# Side-chain chemistry at an antibody interface with a STAS domain

A surface that interleaves acidic, basic and nonpolar groups poses a problem of placement: a charge that complements one residue may repel its neighbour, and a buried polar group needs a partner to replace the water it loses. The site considered here, on a STAS domain-containing protein from Mycobacteriales, presents such a mixture across strands, loops and a helix. The binder is an antibody Fv. All structures are computed, and every effect on binding is a judgement drawn from a model's assessment of the interface, not a measurement.

Target sequence: MTVLDAPSLAGSRDTAQQLLRALPHDLSDAEVILDCGGLLAATVSFADELVHEILVVRHARALRVVRVSDDEFGEYLAQRATEHEVSDRLSVA

Starting Fv: VH: QVQLQHSGGGLEQPGGSLRISCAASGFNVRSHEMSWVRQAPGKGLQWVSTISAYTGTTHYADSVRGRFTVSRDTSKNMVYLQMNSLRVEDTALYYCVKEDDGSTFWGQGTLVTVSS VL: DIQMTQSPATLSVSPGETVTLSCRASQSVGKFLAWYRHKAGQAPMILVSGGSTRASGAPARFSGSGYGTEFTLTITSLQSEDFAVYYCLQYLLTPYTFGQGTKVEVK

In silico complex, binder last:
């Protein structure tokens, strides 16, 4: 179980990649939690990079995104998870 | 103001089925994690199931997995718990719970009794 | 599964006293810990979330602290409605788990 803290401004794939540097390349035995309590704004590109890299590329068993107060970001996460066919491994709170 | 209105509780026999419901107002069920929590007579609180915000991903306690199904109808702002293959130990007061980072709003609960 | 152990099981105190309740997790839950007050015949009431954040609508006399595996709830100046059962809940990982409860009763 690994907990990441989202940055306050999450504007790009590069921002997501910086956050993801804390994680192993192989997450097949792991569940990842992203704490969005400090997040003020995020783009669909940031959401896409998180979902794709954690669940598809690195094969995490689950991604749980918590303290989501921005409906737009919540919808981005759901939209990108559907596109990547990984909705069953993404939960949002 | 947040409100959670329960319905559908009652008496069933072991092996039977029952659907309980939670009507939400004051917020959209799509944007919040929703849970069912129960308390059997003389026992503590037990988490039963959760449906996540947005994606609707579901999770279950081991004791109910395969028998219970949580679902929602976001157009009607409803949360449901379909309880199949009921057992005597499922007898409890069932609460619908709006989750928000552990900060929660609880409905009044609905009683489910399973006895022969 | 993450097990939550509360202590003491029962606490006998007088109105107006200050008490501290404890909750221990079998593995780290970070800050993902909530406290509830549960009076018979009523729905449970959230008091604290995030380990230390007082919930909206919770009286100011309630405060939480802790991180990881060790958490406390402090109640200053107990009121009549505070004689109840208190539960901690970890909500880091499913299955979410409650502690067994601490009963606070009148001395």
């Amino acid at each position: 179980m690994t907990v990441l803290d989202a940055p306050s401004l999450a504007g790009s794939r590069d921002t997501a990649q910086q956050l993801l540097r804390a994680l192993p390349h192989d997450l097949s035995d792991a569940e990842v939690i992203l704490d969005c309590g400090g997040l003020l704004a995020a783009t669909v590109s940031f959401a896409d990079e998180l979902v794709h890299e954690i669940l598809v590329v690195r094969h995490a068993r689950a991604l749980r995104v918590v303290r989501v107060s921005d409906d737009e970001f919540g919808e981005y996460l759901a939209q990108r998870a559907t596109e990547h066919e990984v909705s069953d491994r993404l939960s949002v709170a | 103001q947040v409100q959670l209105q329960h319905s559908g509780g009652g008496l069933e026999q072991p092996g039977g089925s029952l659907r309980i419901s939670c009507a939400a107002s004051g917020f959209n069920v799509r944007s919040h994690e929703m849970s069912w929590v129960r308390q059997a007579p003389g026992k503590g609180l037990q988490w039963v199931s959760t449906i996540s915000a947005y994606t609707g991903t579901t999770h279950y306690a081991d004791s109910v997995r395969g028998r219970f199904t949580v679902s929602r109808d976001t157009s009607k702002n409803m949360v449901y718990l379909q309880m199949n293959s009921l057992r005597v130990e499922d007898t409890a007061l069932y609460y619908c719970v709006k989750e928000d980072d552990g900060s929660t709003f609880w409905g009044q609960g609905t009683l489910v009794t399973v006895s022969s | 599964d993450i097990q939550m152990t509360q202590s003491p099981a029962t606490l006998s105190v007088s109105p107006g006293e200050t008490v501290t309740l404890s909750c221990r997790a079998s593995q780290s839950v970070g800050k993902f810990l909530a406290w509830y007050r549960h009076k018979a015949g009523q729905a449970p009431m959230i008091l604290v979330s995030g380990g230390s954040t007082r919930a909206s609508g919770a009286p100011a006399r309630f405060s939480g602290s802790g991180y990881g595996t060790e958490f406390t709830l402090t109640i200053t100046s107990l009121q009549s409605e505070d004689f109840a059962v208190y539960y901690c809940l970890q909500y880091l990982l499913t299955p979410y788990t409650f502690g067994q409860g601490t009963k606070v009763e009148v001395k």

Binder residues are marked HC (heavy chain) or LC (light chain), and unmarked residues belong to the target. Numbering runs sequentially along each chain and follows no antibody scheme. In the starting model, HC CDR1 and CDR2 meet the helix carrying Asp71 and Glu75 and the strand from Leu90 to Ala93. HC CDR3 reaches Arg67, while the LC loops cover Met1, Ile33, Asp35, Arg64 and Val66. Each candidate is made from the best design so far and compared with it.

1. The first candidate combines HC p.Gly56Leu in CDR2 with HC p.Glu99Gly in CDR3, positions with no persistent target contact. Predicted affinity stands above that of the starting design, and both mutations are carried forward. Neither new residue engages the target, but HC Ser52 gains a hydrogen bond to the Val92 backbone and HC Thr57 now rests against Leu90. An indirect adjustment of the loops is plausible, although it cannot be assigned to either mutation.

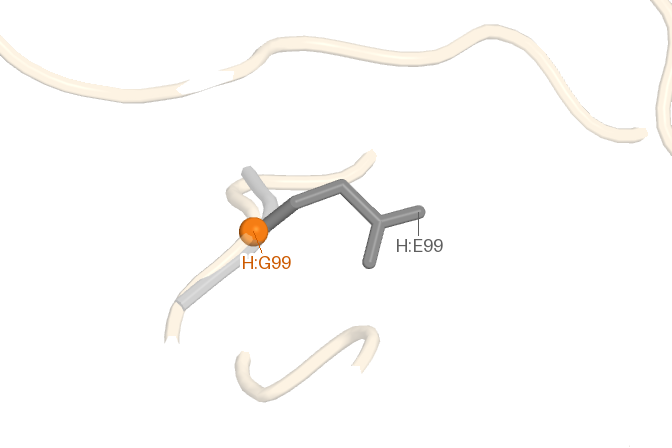
HC p.Glu99Gly, with no target residue near enough to draw; close-ups show old side chains in gray, new ones in orange and target residues in blue. In every panel, a dashed line is a polar contact in that particular model; the description keeps to bonds found in a majority of the models.

2. HC p.Tyr54Phe is paired with LC p.Tyr96Ile. HC Tyr54, in CDR2, hydrogen-bonds to Asp71 and lies against Asp71, Gly74, Glu75 and Val92, while LC Tyr96, in CDR3, both packs against and hydrogen-bonds to Arg64. The change is predicted to hurt binding severely and is discarded. The model cannot place the variant reliably, so its contacts are unknown. Removing a hydrogen-bonding hydroxyl from each chain may be responsible.

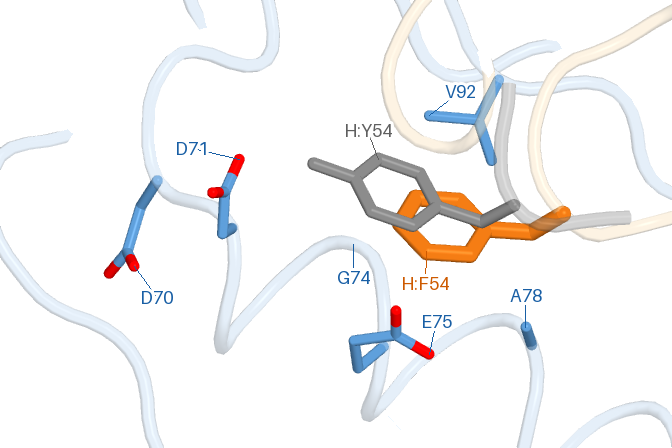
HC p.Tyr54Phe, superposed on the earlier design's pose, with target Asp71, Gly74, Glu75 and Val92.

3. This candidate carries HC p.Arg30Phe, LC p.Leu92Gln and LC p.Tyr96Arg. HC Arg30, in CDR1, forms a salt bridge with Glu75. In LC CDR3, Leu92 touches Met1 and Ile33 and bonds through its backbone to Arg64, the partner of LC Tyr96. Against the best design so far, computed binding is judged far worse, and the variant is dropped. HC Phe30 finds no lasting partner, LC Gln92 gives up Ile33, and LC Arg96 brings a positive charge close to Arg64. The lost salt bridge and the new repulsion probably both contribute.

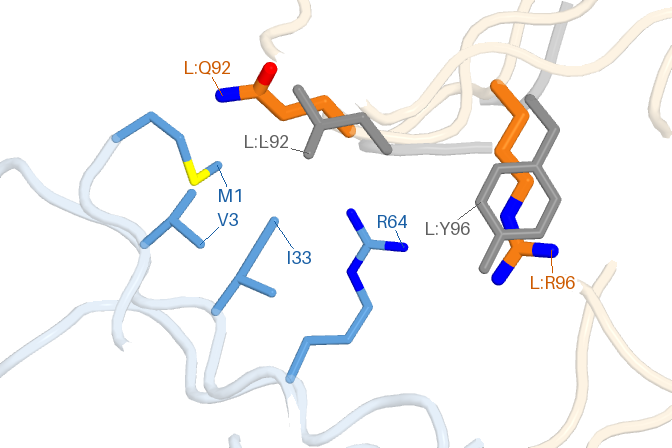
LC p.Leu92Gln and p.Tyr96Arg with target Met1, Val3, Ile33 and Arg64.

4. HC p.Thr57Ser and LC p.Phe32Ile each make a side chain smaller. HC Thr57 packs against Leu90 and hydrogen-bonds to the backbone of Ser87 and Leu90, and LC Phe32, in CDR1, covers Val66. The outcome is a large predicted loss of binding, and neither is kept. HC Ser57 touches only Ser91, LC Ile32 merely grazes Asp35 and Arg67, and LC Lys31 loses its salt bridge with Asp35. The threonine methyl may help to orient its hydroxyl, and isoleucine seems to lack the reach of the ring.

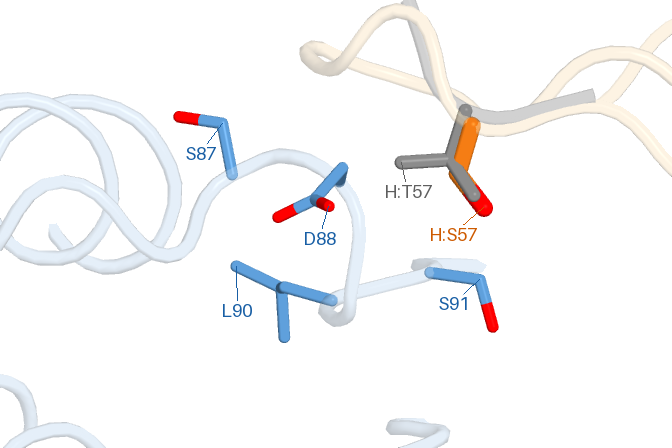
HC p.Thr57Ser with target Ser87, Asp88, Leu90 and Ser91.

5. HC p.Ser31His alters a CDR1 residue that only brushes Asp71. It accompanies HC p.Thr55Gln, where threonine contacts Ala78 and Leu90 and hydrogen-bonds to the Leu90 backbone. Modelled affinity falls below that of the best design so far, which is retained. HC His31 packs against and bonds to Asp71, but HC Tyr54 loses its own packing there. HC Gln55 keeps the nonpolar contacts and moves its hydrogen bond to the Ser87 backbone. Histidine may compete with the tyrosine, or glutamine may be too long and polar for its surroundings.

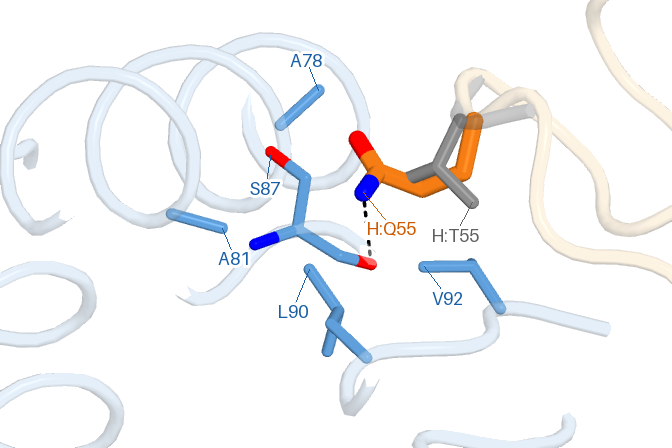
HC p.Thr55Gln with target Ala78, Ser87, Leu90 and Val92.

6. HC p.Ser52Ala and HC p.Tyr54Phe remove the CDR2 hydroxyls at residues that bond to the Val92 backbone and to Asp71, respectively. The change is expected to weaken binding greatly and is not adopted. HC Ala52 still touches Ser91 and HC Phe54 keeps the packing of the tyrosine, but both hydrogen bonds vanish, and HC Thr55 loses its hold on Leu90. Shape alone appears insufficient for this loop, though the two hydroxyls are not tested separately.

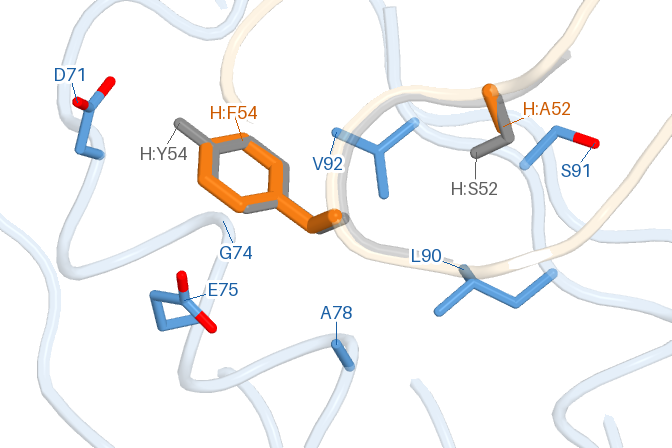
HC p.Tyr54Phe and p.Ser52Ala with target Asp71, Glu75, Ser91 and Val92.

7. HC p.Ser31Asn, p.Tyr54Gly and p.Thr55Ala replace, in turn, a marginal neighbour of Asp71, the ring lying on the helix, and the residue against Ala78 and Leu90. When the variant is compared with the best design so far, its predicted binding is much poorer, and it is set aside. No dependable arrangement of the complex emerges. Glycine and alanine presumably leave too little surface to fill the space between helix and strand.

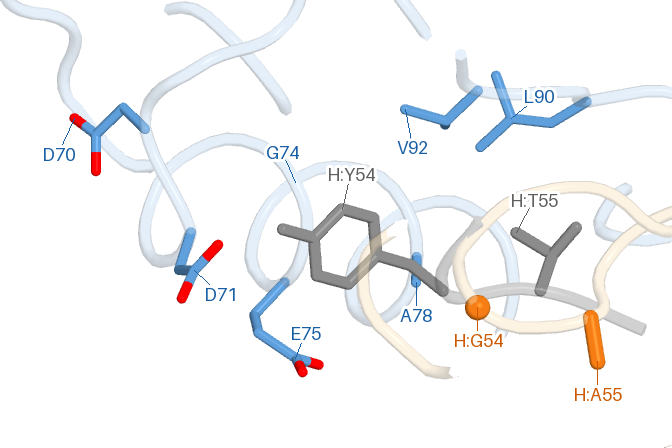
HC p.Tyr54Gly and p.Thr55Ala, overlaid on the earlier design's pose, with target Asp71, Glu75, Ala78 and Leu90.

8. HC p.Thr55Val exchanges a hydroxyl for a methyl beside Ala78 and Leu90, and LC p.Leu93Val shortens a CDR3 residue that touches Met1. The result is a computed gain in binding, and both mutations enter the best design so far. Each valine keeps its predecessor's packing partners. The hydrogen bond from HC position 55 to Leu90 disappears, as do the packing of HC Thr57 on Leu90 and of LC Leu92 on Met1, so the contacts do not explain the gain. One possibility is that valine, with the shape of threonine, is cheaper to bury among nonpolar residues.

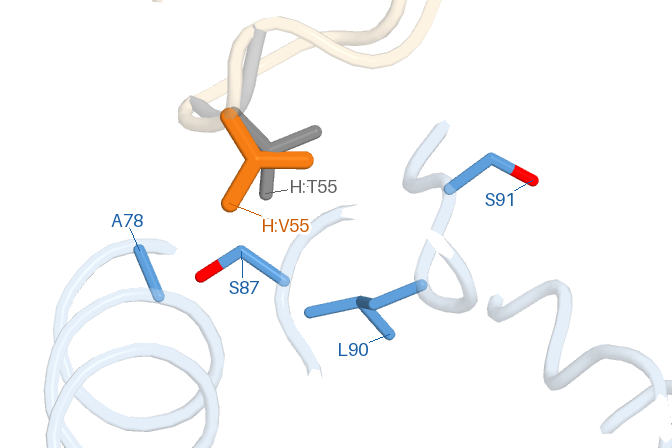
HC p.Thr55Val with target Ala78, Ser87, Leu90 and Ser91.

9. HC p.Arg30Phe returns, now with LC p.Tyr91Phe in CDR3. The arginine pairs with Glu75, whereas the tyrosine bonds to Arg64 through its backbone. Predicted affinity lies below that of the best design so far, and the pair is rejected. LC Phe91 preserves the backbone bond, but HC Phe30 makes only glancing contact with Glu75. The missing salt bridge is the likelier cause, in agreement with candidate 3.

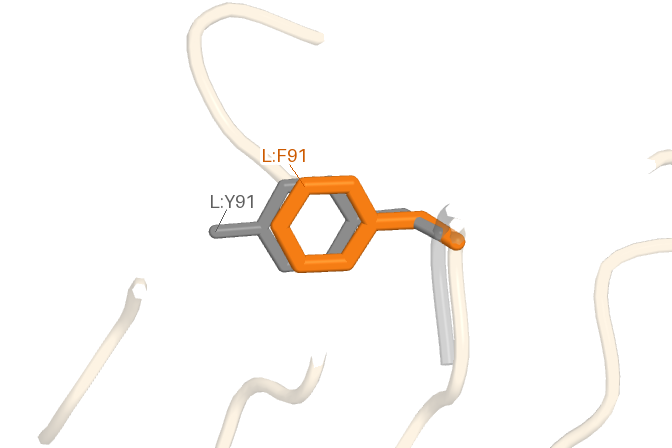
LC p.Tyr91Phe, with no target residue close enough to be drawn.

10. HC p.Asp101Glu lengthens the CDR3 residue that forms a salt bridge with Arg67. LC p.Phe32Arg replaces a ring now touching Val3 and Val66, and LC p.Tyr91Lys revisits the backbone partner of Arg64. Together they are predicted to be roughly neutral for binding, and the best design so far is unchanged. HC Glu101 touches Arg67 without the salt bridge, LC Arg32 retains Val66 but approaches the like charge of Arg64, and LC Lys91 keeps the backbone bond. New packing, including HC Asp100 against Ala93, may offset the poorer electrostatics.

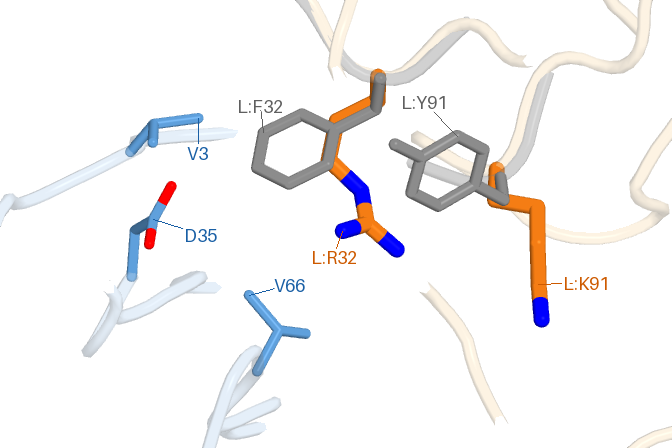
LC p.Phe32Arg and p.Tyr91Lys with target Val3, Asp35 and Val66.

11. HC p.Ala53Thr and p.Tyr54Asn alter adjacent CDR2 residues. The alanine packs against Val92 and shares a main-chain hydrogen bond with it, while the tyrosine spans Val92 and the helix. The variant's modelled binding is judged far weaker than that of the best design so far, and it goes no further. Its placement is too uncertain for contacts to be read. Threonine could crowd the close backbone pairing, and asparagine probably cannot supply the reach or surface of tyrosine.

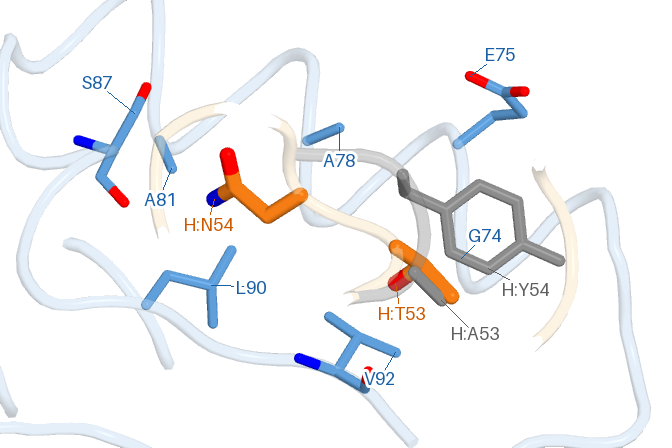
HC p.Tyr54Asn and p.Ala53Thr, laid onto the earlier design's pose, with target Gly74, Glu75, Leu90 and Val92.

12. LC p.Gly30Arg and p.Lys31Asp in CDR1 are combined with LC p.Thr94Phe in CDR3. The glycine and threonine have no regular partner, and the lysine forms a salt bridge with Asp35 while lying near the like charge of Arg67. The outcome is a predicted gain in binding, and all three are carried forward. LC Arg30 packs against Val3 and forms salt bridges with Asp5 and Asp35. LC Asp31, although close to Asp35, engages Arg67 through a salt bridge and a backbone hydrogen bond, and LC Phe94 lies against Arg64. Elsewhere, HC His59 bonds to Ser91 and HC Thr57 regains its packing on Leu90, while LC Tyr91 releases Arg64. A closer match of charges is a reasonable explanation, but no mutation is isolated.

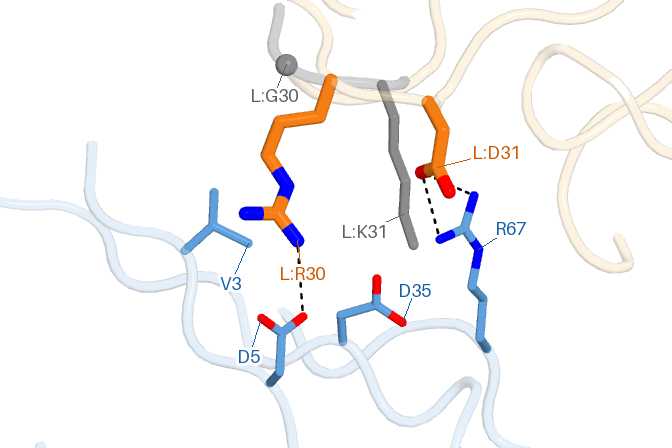
LC p.Lys31Asp and p.Gly30Arg with target Val3, Asp5, Asp35 and Arg67.

13. HC p.Arg30Ala removes the partner of Glu75, and HC p.Tyr54Asp replaces the ring bonded to Asp71. Computed affinity stands far below that of the best design so far, and neither is retained. The Fv docks differently, with HC Asp54 against Leu9 and HC Ala30 just reaching it. Losing a positive charge while adding a negative one probably makes the acidic helix an unfavourable partner.

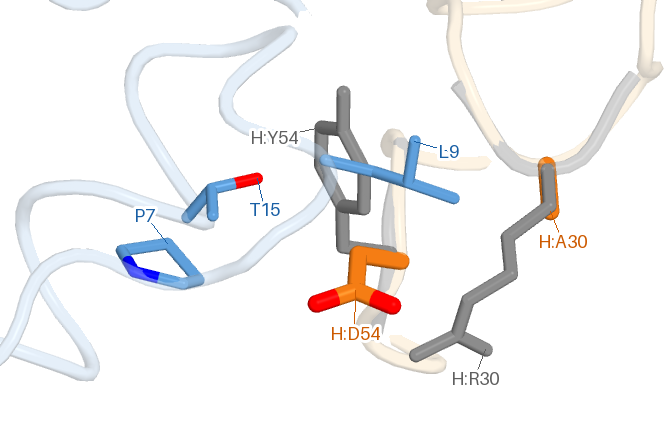
HC p.Tyr54Asp and p.Arg30Ala, with the old binder laid onto the new pose, beside target Pro7, Leu9 and Thr15.

14. HC p.Ser31Thr, p.Tyr54Pro and p.Asp101Arg change the slight contact with Asp71, the ring on the helix and the acidic partner of Arg67. This combination is predicted to impair binding heavily and is discarded. HC Thr31 has no stable contact, and HC Pro54 reaches only Gly74 and Val92. HC Arg101 turns to Asp71 and the Val68 backbone, while HC Arg30, Glu33 and Ser52 lose contacts with Glu75, Ala93 and Ser91, respectively. The new salt bridge with Asp71 apparently cannot compensate for this wider loosening.

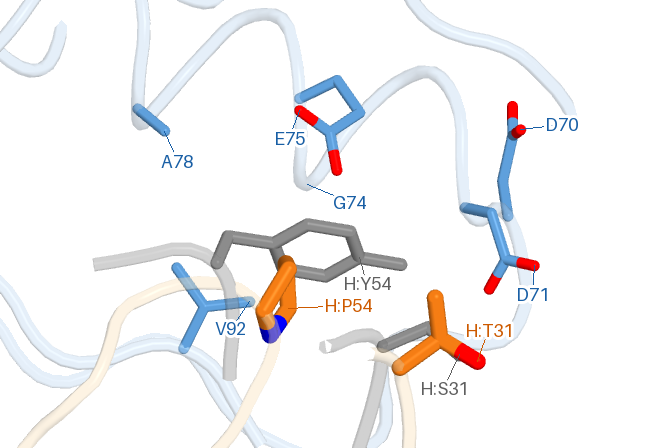
HC p.Tyr54Pro and p.Ser31Thr with target Asp71, Gly74, Glu75 and Val92.

15. HC p.Ser52Lys replaces the small residue that touches Ser91 and bonds to the Val92 backbone, and LC p.Asp31Gln neutralises a partner of Arg67. Assessed against the best design so far, the variant's predicted binding is far worse, and it is not kept. The model yields no trustworthy pose. Lysine may be too large to fit against the strand, and glutamine cannot form the salt bridge.

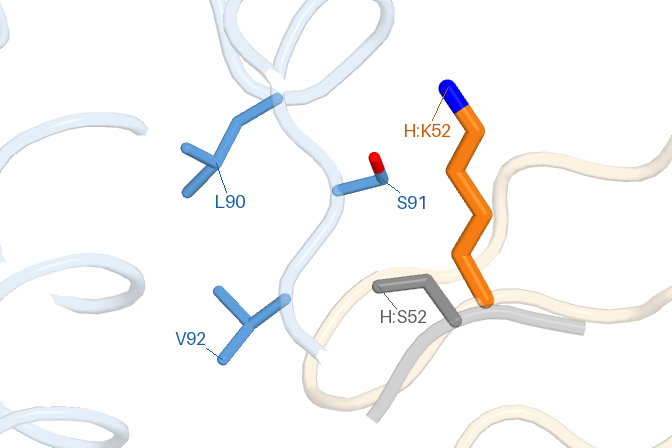
HC p.Ser52Lys with target Leu90, Ser91 and Val92.

The best design overall is candidate 12, which has a confidently modelled interface and far better predicted binding than the starting Fv. It carries HC p.Thr55Val, p.Gly56Leu and p.Glu99Gly, with LC p.Gly30Arg, p.Lys31Asp, p.Leu93Val and p.Thr94Phe.

Final Fv: VH: QVQLQHSGGGLEQPGGSLRISCAASGFNVRSHEMSWVRQAPGKGLQWVSTISAYVLTTHYADSVRGRFTVSRDTSKNMVYLQMNSLRVEDTALYYCVKGDDGSTFWGQGTLVTVSS VL: DIQMTQSPATLSVSPGETVTLSCRASQSVRDFLAWYRHKAGQAPMILVSGGSTRASGAPARFSGSGYGTEFTLTITSLQSEDFAVYYCLQYLVFPYTFGQGTKVEVK

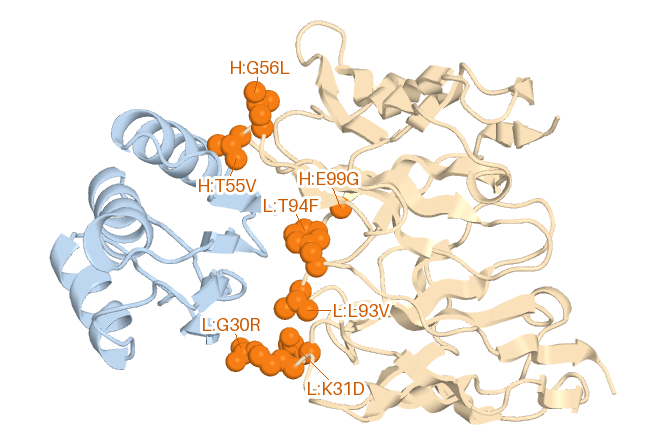
The final complex, with the target in pale blue, the binder in pale orange and side chains that differ from the start as orange spheres.

On the helix and adjoining strand, the predictions favour tyrosine at HC position 54, offering both a ring and a hydroxyl for Asp71. Every candidate replacing it fares much worse in the model, although each also carries another mutation. Around it, they favour small residues at HC Ser52 and Ala53 that hydrogen-bond to the Val92 backbone, compact nonpolar packing from HC Val55, and HC Thr57 against the backbone of Ser87 and Leu90.

Across the charged surface, they favour HC Arg30 opposite Glu75, LC Arg30 opposite Asp5 and Asp35, and the acidic LC Asp31 and HC Asp101 beside Arg67. LC Phe32, Phe94 and Tyr96 supply aromatic side chains around Val66 and Arg64, whereas LC position 91 appears tolerant. The predictions argue against removing the hydroxyls of HC Ser52 and Tyr54, adding bulk against the strand, presenting an acid to the acidic helix, or replacing LC Tyr96 with a positive charge next to Arg64.